Interviewer: The target is a HIT family protein, named for its histidine triad motif. Its sequence is: MNCPFCTLPKERIVLSNSFGLVIRDGYPISPGHTLVIPHRHIGSFFELEPDERDSLFLLLEESKRGLDKEFQPDGYNIGINDGPSAGQTVPHLHIHLIPRYKYDQEDPRDGVRWIIPEKAKYWTS

The binder is an antibody Fv, which starts as: VH: EVQLQQSGPELVKPGASVKMSCKASGYTFTSNLSNWVKQSHGKSLEWIGRINLFNDKTFYNQKFKGKATLTVDKSSRTAHMELRSLTSADSALYFCVRGSTFDSFAFNYWGQGTTVTVSS VL: DILLTQSPAILSVSPGERVSFSCRASQSVGMELHWYQQRTNGSPRLVIKYISMLMSGIPSRFSGSGSGTDFTLSINSVESEDIADYYCQQLYDDPYTFGGGTKLEIK

In silico complex, binder last:
Amino acid sequence: MNCPFCTLPKERIVLSNSFGLVIRDGYPISPGHTLVIPHRHIGSFFELEPDERDSLFLLLEESKRGLDKEFQPDGYNIGINDGPSAGQTVPHLHIHLIPRYKYDQEDPRDGVRWIIPEKAKYWTS
Amino acid sequence: EVQLQQSGPELVKPGASVKMSCKASGYTFTSNLSNWVKQSHGKSLEWIGRINLFNDKTFYNQKFKGKATLTVDKSSRTAHMELRSLTSADSALYFCVRGSTFDSFAFNYWGQGTTVTVSS
Amino acid sequence: DILLTQSPAILSVSPGERVSFSCRASQSVGMELHWYQQRTNGSPRLVIKYISMLMSGIPSRFSGSGSGTDFTLSINSVESEDIADYYCQQLYDDPYTFGGGTKLEIK
């Protein structure tokens, strides 16, 4: 299997624990865009064992602490593309931690809804 | 092969100021956070503060507020630390420290240190 | 400030012995506990980050463990090149702090 997340160079790894690791995204959409990834090669968030899930959330929390200090973002989007129809292109689970900054979008409202742009806006002003 | 190059040793009189520099050399992918650490006689290590090389934001150990000033020259990619009102207690080895591009927190890269000697 | 207490101040061992360095924090530091090696006249060198993550180029005889407030650096078969001072560090809260260090000596 030729999985880019299974063969990461040590130099790319920010942080690691028993069940997962953290890297900066190779194609960041904002300064500090970060991925939290299980060691085990699994495609879906729903395949995680409880200990794995808890470890990934710890890594997510530690990653946020570091990003807060380096970038001082104003908020975060956290998301998972689970499955091909949700846009997963690498079949190895990765949790996106995306720092957001004041004025990085004209209207940031309900950011997650914009995964289907034509249905995202439900407000008039 | 990542190197943080610090300016050379300083011999200074009490009451003076000294400004030292730290520059990433070669083909370097370091973080935006530049940290400074004092190593005193007897080996103790103390964090002085950090500066974000991108936005100039600084955070200081309260012990060093008023003593140390951290600045950056973005055009030359050089971090600076100035120590003012020097006394013999300021005689120490001073390191600049950075993380990697991918791990801004861990202190991956250390300069060689700048020795400051304050003499009468 | 978070106090890091390293013990003992000096470890004196024979080549090939296992050695353990202790670091105790005055409060929880999460995963933000890191270990440095400093040889005479050298700069500190990061050997373990985030409690147990071994850095590239560090021999596999080094390991780290612990949680909460109690942390351990271990060398499972000491070699002469391991003679150095060893420091723990927390990066959890400002100001960042270091332990007082433990000197490793070979008998």

What is the site like?

Designer: On the target, a strand carrying Val14, Leu15 and Ser16 offers a largely nonpolar patch, preceded by Lys10, Glu11, Arg12 and Ile13. A helix presents charged Glu62, Arg65, Lys69 and Glu70 around tiny Gly66, with Gln72 in the loop beyond. Numbering is sequential along each chain. All structures and outcomes here are computed predictions rather than measurements, and real binding may differ.

Interviewer: Each mutant is compared with the parent sequence, the best design so far. Is heavy Phe102 to Tyr with light Leu91 to Ser likely to hurt the interaction?

Designer: No, it is predicted to help, and both edits are kept. Either ring at heavy 102 rests against target Arg12 and Arg24, and light 91 hydrogen-bonds to target Lys69 through its backbone regardless. More polar side chains may suit these charged surroundings, but the unchanged contacts don't explain the gain.

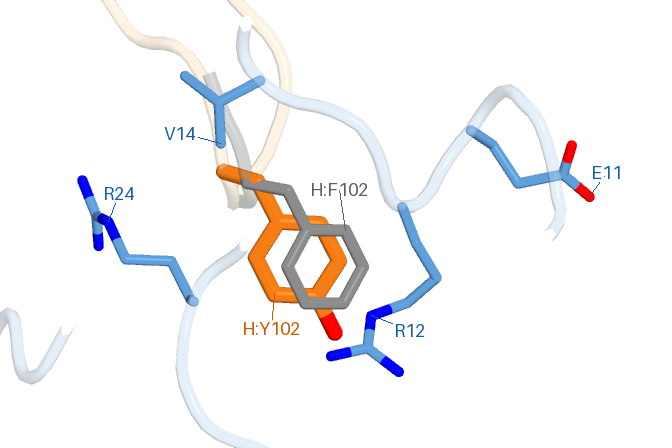
Heavy Phe102 to Tyr near target Arg12 and Arg24, with the old side chain gray, the new one orange and target residues blue. Throughout, dashed lines are the polar contacts of just the one model drawn; the description keeps to bonds found in a majority of the models.

Interviewer: Claim: heavy Lys57 to Asp with light Gly30 to Lys makes a better binder. Agree or disagree?

Designer: Disagree; predicted binding is far worse, so the parent sequence stays. Originally, heavy Lys57 grazes target Gln72 and light Gly30 grazes target Glu62. The mutant cannot be placed reliably on the target, so there are no new contacts to explain the loss.

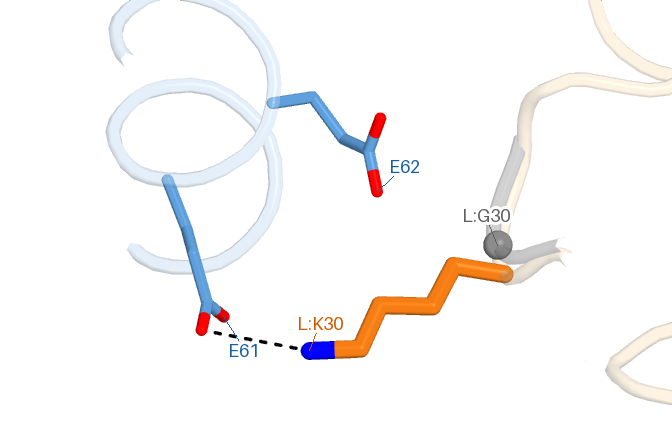
Light Gly30 to Lys beside target Glu61 and Glu62.

Interviewer: Does light Tyr50 to Ile with light Tyr96 to Phe improve affinity?

Designer: Yes, predicted affinity improves, and both edits carry forward. Light Tyr50 lies against target Leu15, whereas Ile meets Ser16 too, so a branched aliphatic group may fit this strand better. Light 96 only skims target Lys69 either way. Elsewhere, heavy Arg50 gains a hydrogen bond to that lysine's backbone, while light Glu32 loses a salt bridge to target Arg65.

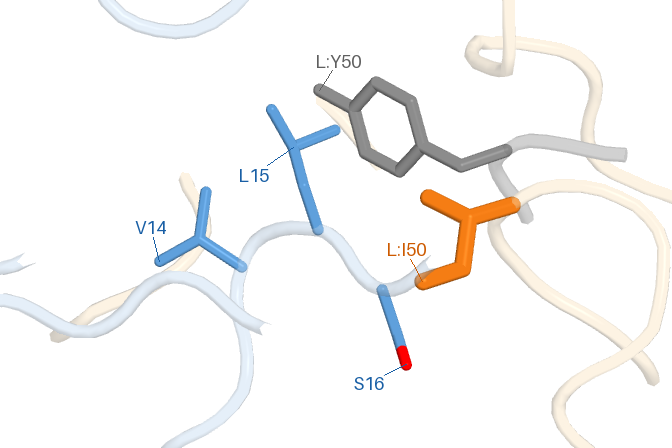
Light Tyr50 to Ile beside target Val14, Leu15 and Ser16.

Interviewer: True or false: the mutant with light Met53 to Phe and light Ser91 to Met binds less tightly.

Designer: False; modelled binding is roughly equal, and neither edit is kept. Light Phe53 retains target Ile13 and adds Ser16, while the light 91 backbone still bonds to target Lys69. Light Glu32 loses its salt bridge to that lysine, which may offset the added packing.

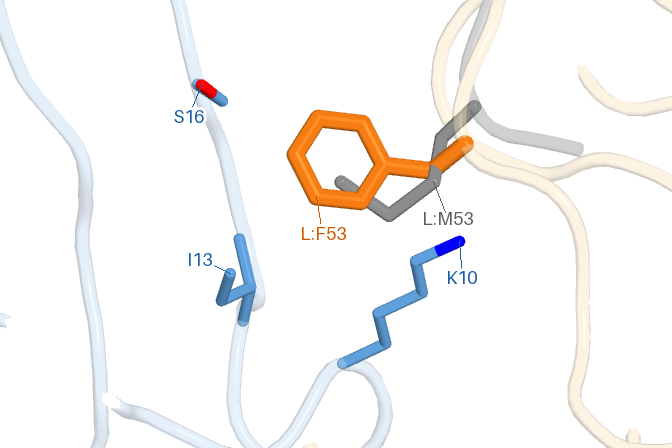
Light Met53 to Phe near target Lys10, Ile13 and Ser16.

Interviewer: How's binding affected by heavy Lys57 to Asn with light Gly30 to Ser?

Designer: Positively, in the prediction, and both edits join the parent sequence. Glancing contacts become hydrogen bonds, from heavy Asn57 to target Gln72 and from light Ser30 to target Glu62. Short, neutral polar groups seem to suit these partners. Light Ser56 also gains a hydrogen bond to target Glu11, although heavy Arg50 loses its bond to target Lys69.

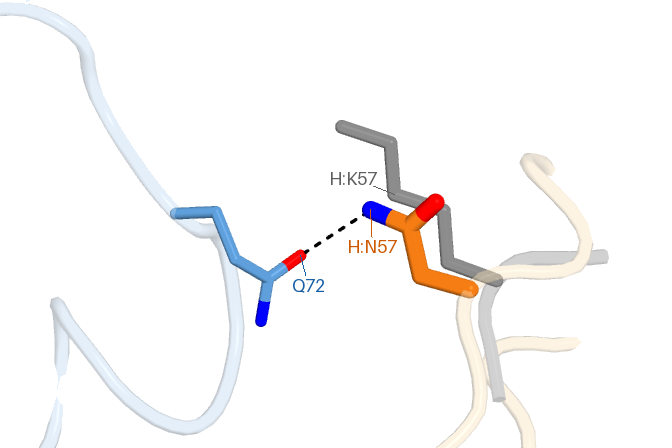
Heavy Lys57 to Asn beside target Gln72.

Interviewer: Is heavy Phe105 to Leu with heavy Asn108 to Gln likely to hurt?

Designer: Yes, it is expected to weaken binding, so both are dropped. Heavy Phe105, in CDR-H3, covers target Gly66, Lys69 and Glu70, while Leu only brushes the first two. Glycine leaves an open patch on a helix, which a broad ring probably fills better. Heavy 108 makes no lasting target contact in either form.

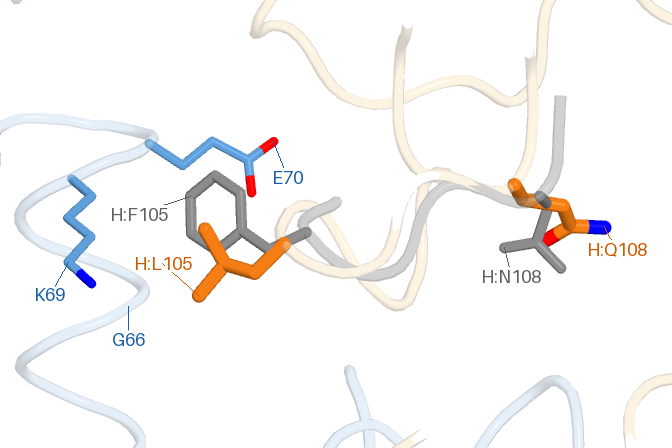
Heavy Phe105 to Leu and heavy Asn108 to Gln, with target Gly66, Lys69 and Glu70.

Interviewer: Claim: heavy Phe105 to Leu with light Ile50 to Tyr beats the parent sequence. Agree?

Designer: Disagree; it is predicted to bind worse and is set aside. Heavy Leu105 retains only target Gly66, and light Tyr50 keeps target Leu15 but gives up Ser16. Heavy Ser104 also loses its hydrogen bond to target Glu70. Either edit could contribute.

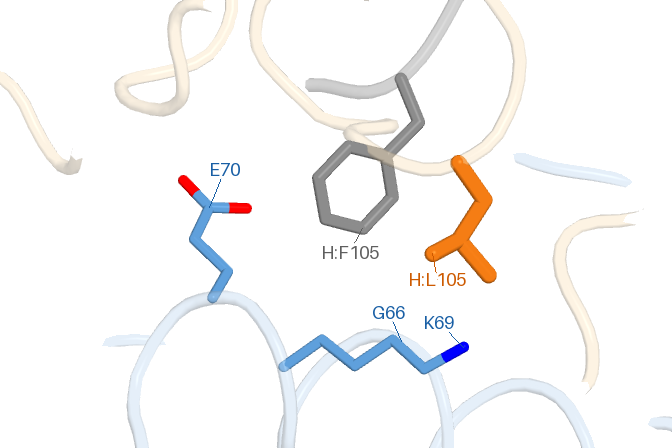
Heavy Phe105 to Leu beside target Gly66, Lys69 and Glu70.

Interviewer: Does heavy Asn32 to Arg with light Ile50 to Tyr improve affinity?

Designer: No, computed affinity drops sharply, and neither is kept. Heavy 32 has no stable target contact before or after. Light Tyr50 again lacks the contact with target Ser16, and heavy Asn57 loses its bond to target Gln72. These changes don't clearly account for so large a drop.

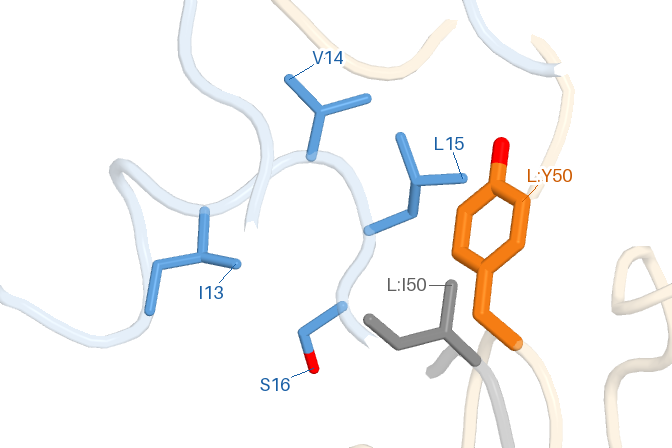
Light Ile50 to Tyr along target Ile13 through Ser16.

Interviewer: True or false: heavy Tyr102 to Phe with light Phe96 to Gln loosens binding.

Designer: False; predicted binding is about equal, and the parent sequence stands. Both rings at heavy 102 lean on target Arg12, while light Gln96 gives up only a faint touch on target Lys69. Unless the edits cancel, neither the heavy 102 hydroxyl nor the light 96 ring seems essential.

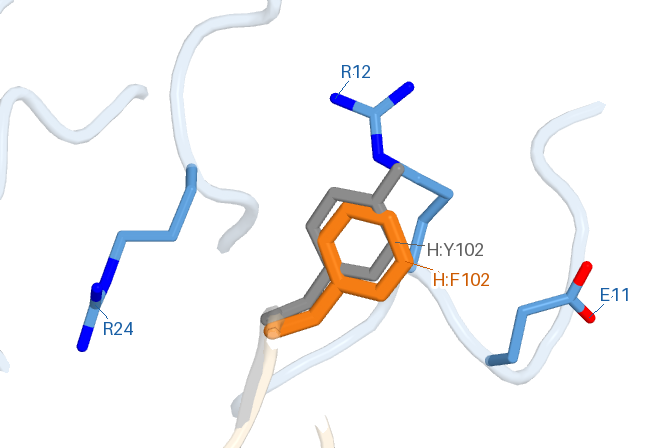
Heavy Tyr102 to Phe near target Glu11, Arg12 and Arg24.

Interviewer: How's binding affected by heavy Asn57 to Phe with light Ile50 to Thr?

Designer: Negatively, as modelled, so both are discarded. Heavy Phe57 touches target Gln72 but cannot replace the asparagine's hydrogen bond. Light Thr50, smaller and more polar than Ile, holds target Leu15 but misses Ser16. Both losses plausibly matter.

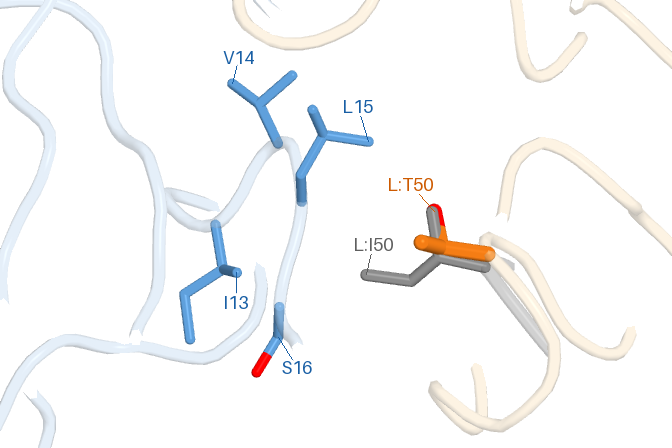
Light Ile50 to Thr along target Ile13 through Ser16.

Interviewer: Would heavy Phe105 to Leu with light Ser56 to Leu hurt the interaction?

Designer: Yes, it is predicted to, and the parent sequence stays. Heavy Leu105 meets target Leu15 instead of the helix around Gly66. Light Leu56, lacking a hydroxyl, loses the bond to target Glu11 and finds no steady replacement.

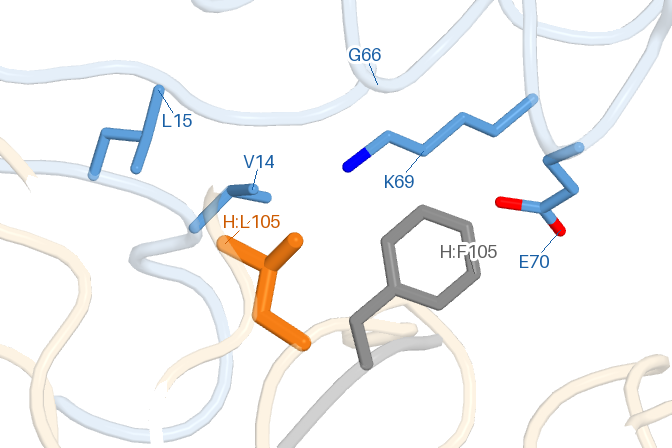
Heavy Phe105 to Leu among target Val14, Leu15, Gly66, Lys69 and Glu70.

Interviewer: Claim: heavy Thr101 to Asn with heavy Ser104 to Ile binds better. Agree or disagree?

Designer: Disagree; computed binding is worse, and neither carries forward. Heavy 101 goes from grazing target Arg24 to bonding with the target Glu11 backbone. But heavy 104 trades its hydrogen bond to target Glu70 for packing against Gly66 and Glu70, and heavy Phe105 shifts toward the strand. The bulkier Ile may be crowding that ring.

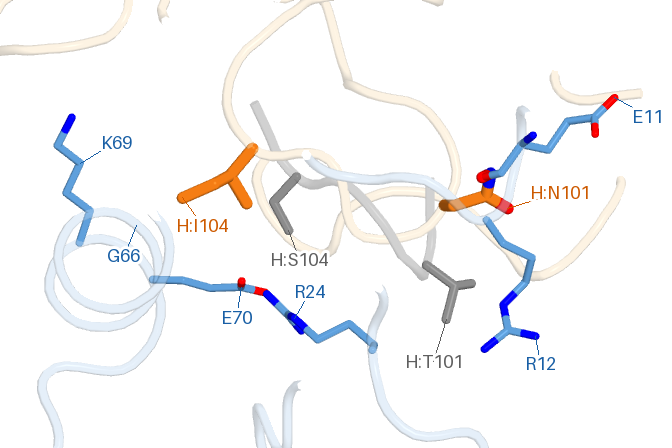
Heavy Ser104 to Ile and heavy Thr101 to Asn, with target Glu11, Arg24, Gly66 and Glu70.

Interviewer: Does heavy Leu33 to Ser with heavy Asp103 to Ser raise affinity?

Designer: No, predicted affinity falls, so both are dropped. Heavy Leu33 rests on target Glu70, which Ser scarcely reaches. Heavy 103 goes from skimming target Ile13 and Val14 to bonding with the Ile13 backbone, but heavy Phe105 loses target Gly66. The lost packing may outweigh the new bond.

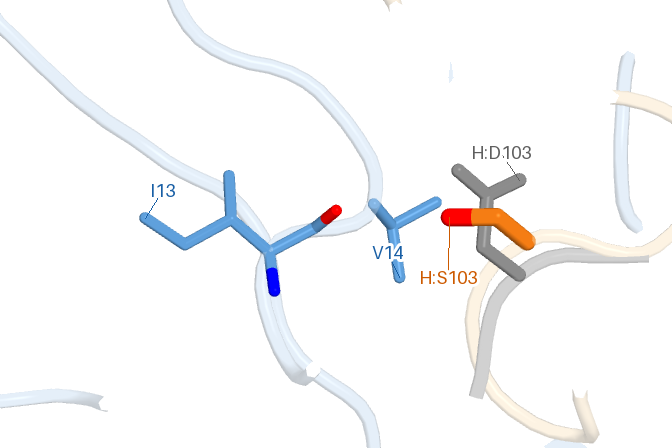
Heavy Asp103 to Ser beside target Ile13 and Val14.

Interviewer: True or false: the mutant with heavy Asp103 to Ser and light Phe96 to Tyr binds less tightly.

Designer: True, by prediction, and it isn't kept. Heavy Ser103 loses a faint contact with target Ile13 and still brushes Val14, while light 96 skims target Lys69 as before. Such small differences leave the decline unexplained.

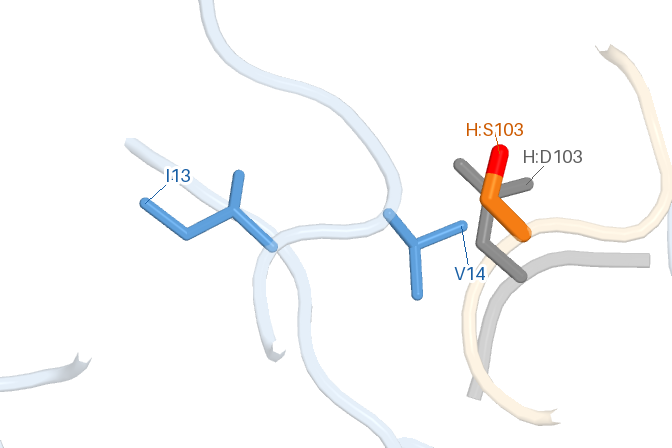
Heavy Asp103 to Ser, with target Ile13 and Val14.

Interviewer: How's binding affected by heavy Asp103 to Ala with light Ser30 to Val?

Designer: It is expected to weaken, so the parent sequence remains. Heavy Ala103, like Asp, hardly reaches target Ile13 and Val14. Light Val30 sits against target Glu62 without serine's hydrogen bond, probably a poor trade beside a carboxylate, though losing the Asp may also count.

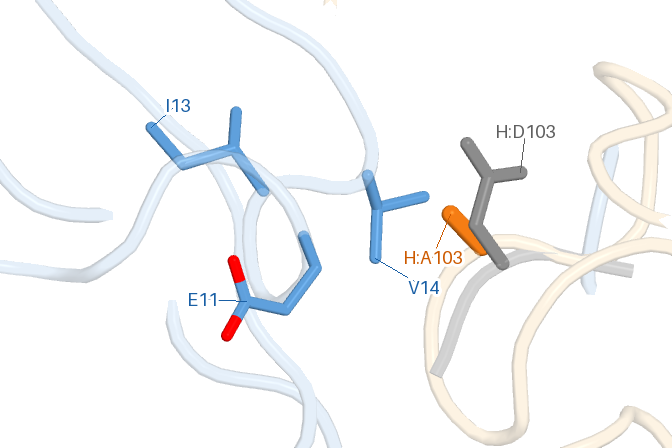
Heavy Asp103 to Ala near target Glu11, Ile13 and Val14.

Interviewer: Is light Ile50 to Tyr with light Tyr92 to Glu likely to hurt?

Designer: Yes, predicted binding is far worse, and both are rejected. In the parent sequence, light Ile50 covers target Leu15 and Ser16. Light Tyr92 lies against target Glu62 and Arg65, its backbone bonding to Arg65 and Lys69. The mutant has no dependable binding arrangement to compare.

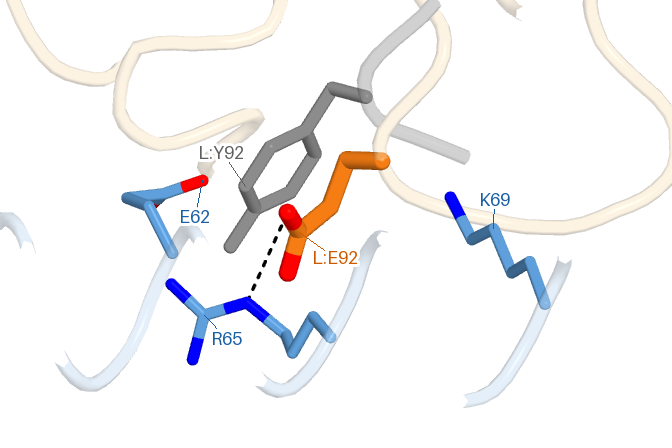
Light Tyr92 to Glu near target Glu62, Arg65 and Lys69.

Interviewer: Claim: heavy Asn55 to Gly with light Tyr92 to Glu makes a better binder. Agree?

Designer: Disagree; it is modelled as far worse and isn't kept. Its placement is again uncertain. Heavy Asn55 has no steady target contact to lose, so suspicion falls on light Glu92, which removes the ring and could repel target Glu62. That edit never appears alone, however.

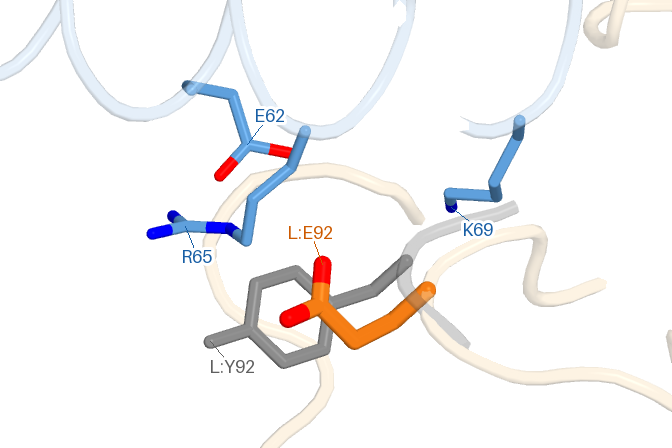
Light Tyr92 to Glu, with target Glu62, Arg65 and Lys69.

Interviewer: Which design is best overall?

Designer: The one combining heavy Lys57 to Asn and Phe102 to Tyr with light Gly30 to Ser, Tyr50 to Ile, Leu91 to Ser and Tyr96 to Phe. It is predicted to bind far better than the start, with moderate confidence in its interface. Its sequence is: VH: EVQLQQSGPELVKPGASVKMSCKASGYTFTSNLSNWVKQSHGKSLEWIGRINLFNDNTFYNQKFKGKATLTVDKSSRTAHMELRSLTSADSALYFCVRGSTYDSFAFNYWGQGTTVTVSS VL: DILLTQSPAILSVSPGERVSFSCRASQSVSMELHWYQQRTNGSPRLVIKIISMLMSGIPSRFSGSGSGTDFTLSINSVESEDIADYYCQQSYDDPFTFGGGTKLEIK

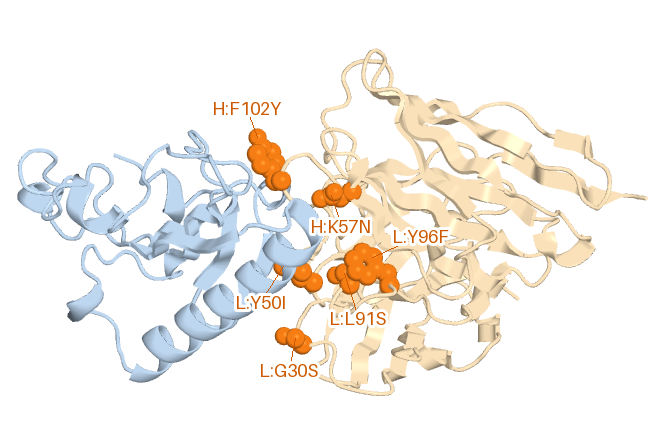
The whole final complex, with the target pale blue, the binder pale orange and side chains that differ from the start as orange spheres.

Interviewer: What does this target want from a binder?

Designer: The edits come in pairs, so individual preferences are inferred. On the target helix, the predictions favor aromatic rings: heavy Phe105 over Gly66, and light Tyr92 against Glu62 and Arg65. Around them they favor short, neutral hydrogen-bonding groups, with light Ser30 at target Glu62, heavy Ser104 at target Glu70 and heavy Asn57 at target Gln72. Light Ser56 serves target Glu11 similarly. Aliphatic packing comes from light Ile50 on target Leu15 and Ser16, and heavy Leu33 on target Glu70.

Heavy 102 appears to accept Phe or Tyr, and light 91, which bonds through its backbone, Ser or Met. The predictions favor keeping heavy Asp103, though its contacts don't show why. They disfavor shrinking heavy Phe105 to Leu, putting Tyr or Thr at light 50, and replacing the small hydrogen-bonding groups with hydrophobic ones. The largest predicted losses all come in mutants with a new charged side chain: light Glu92, heavy Arg32, or heavy Asp57 together with light Lys30.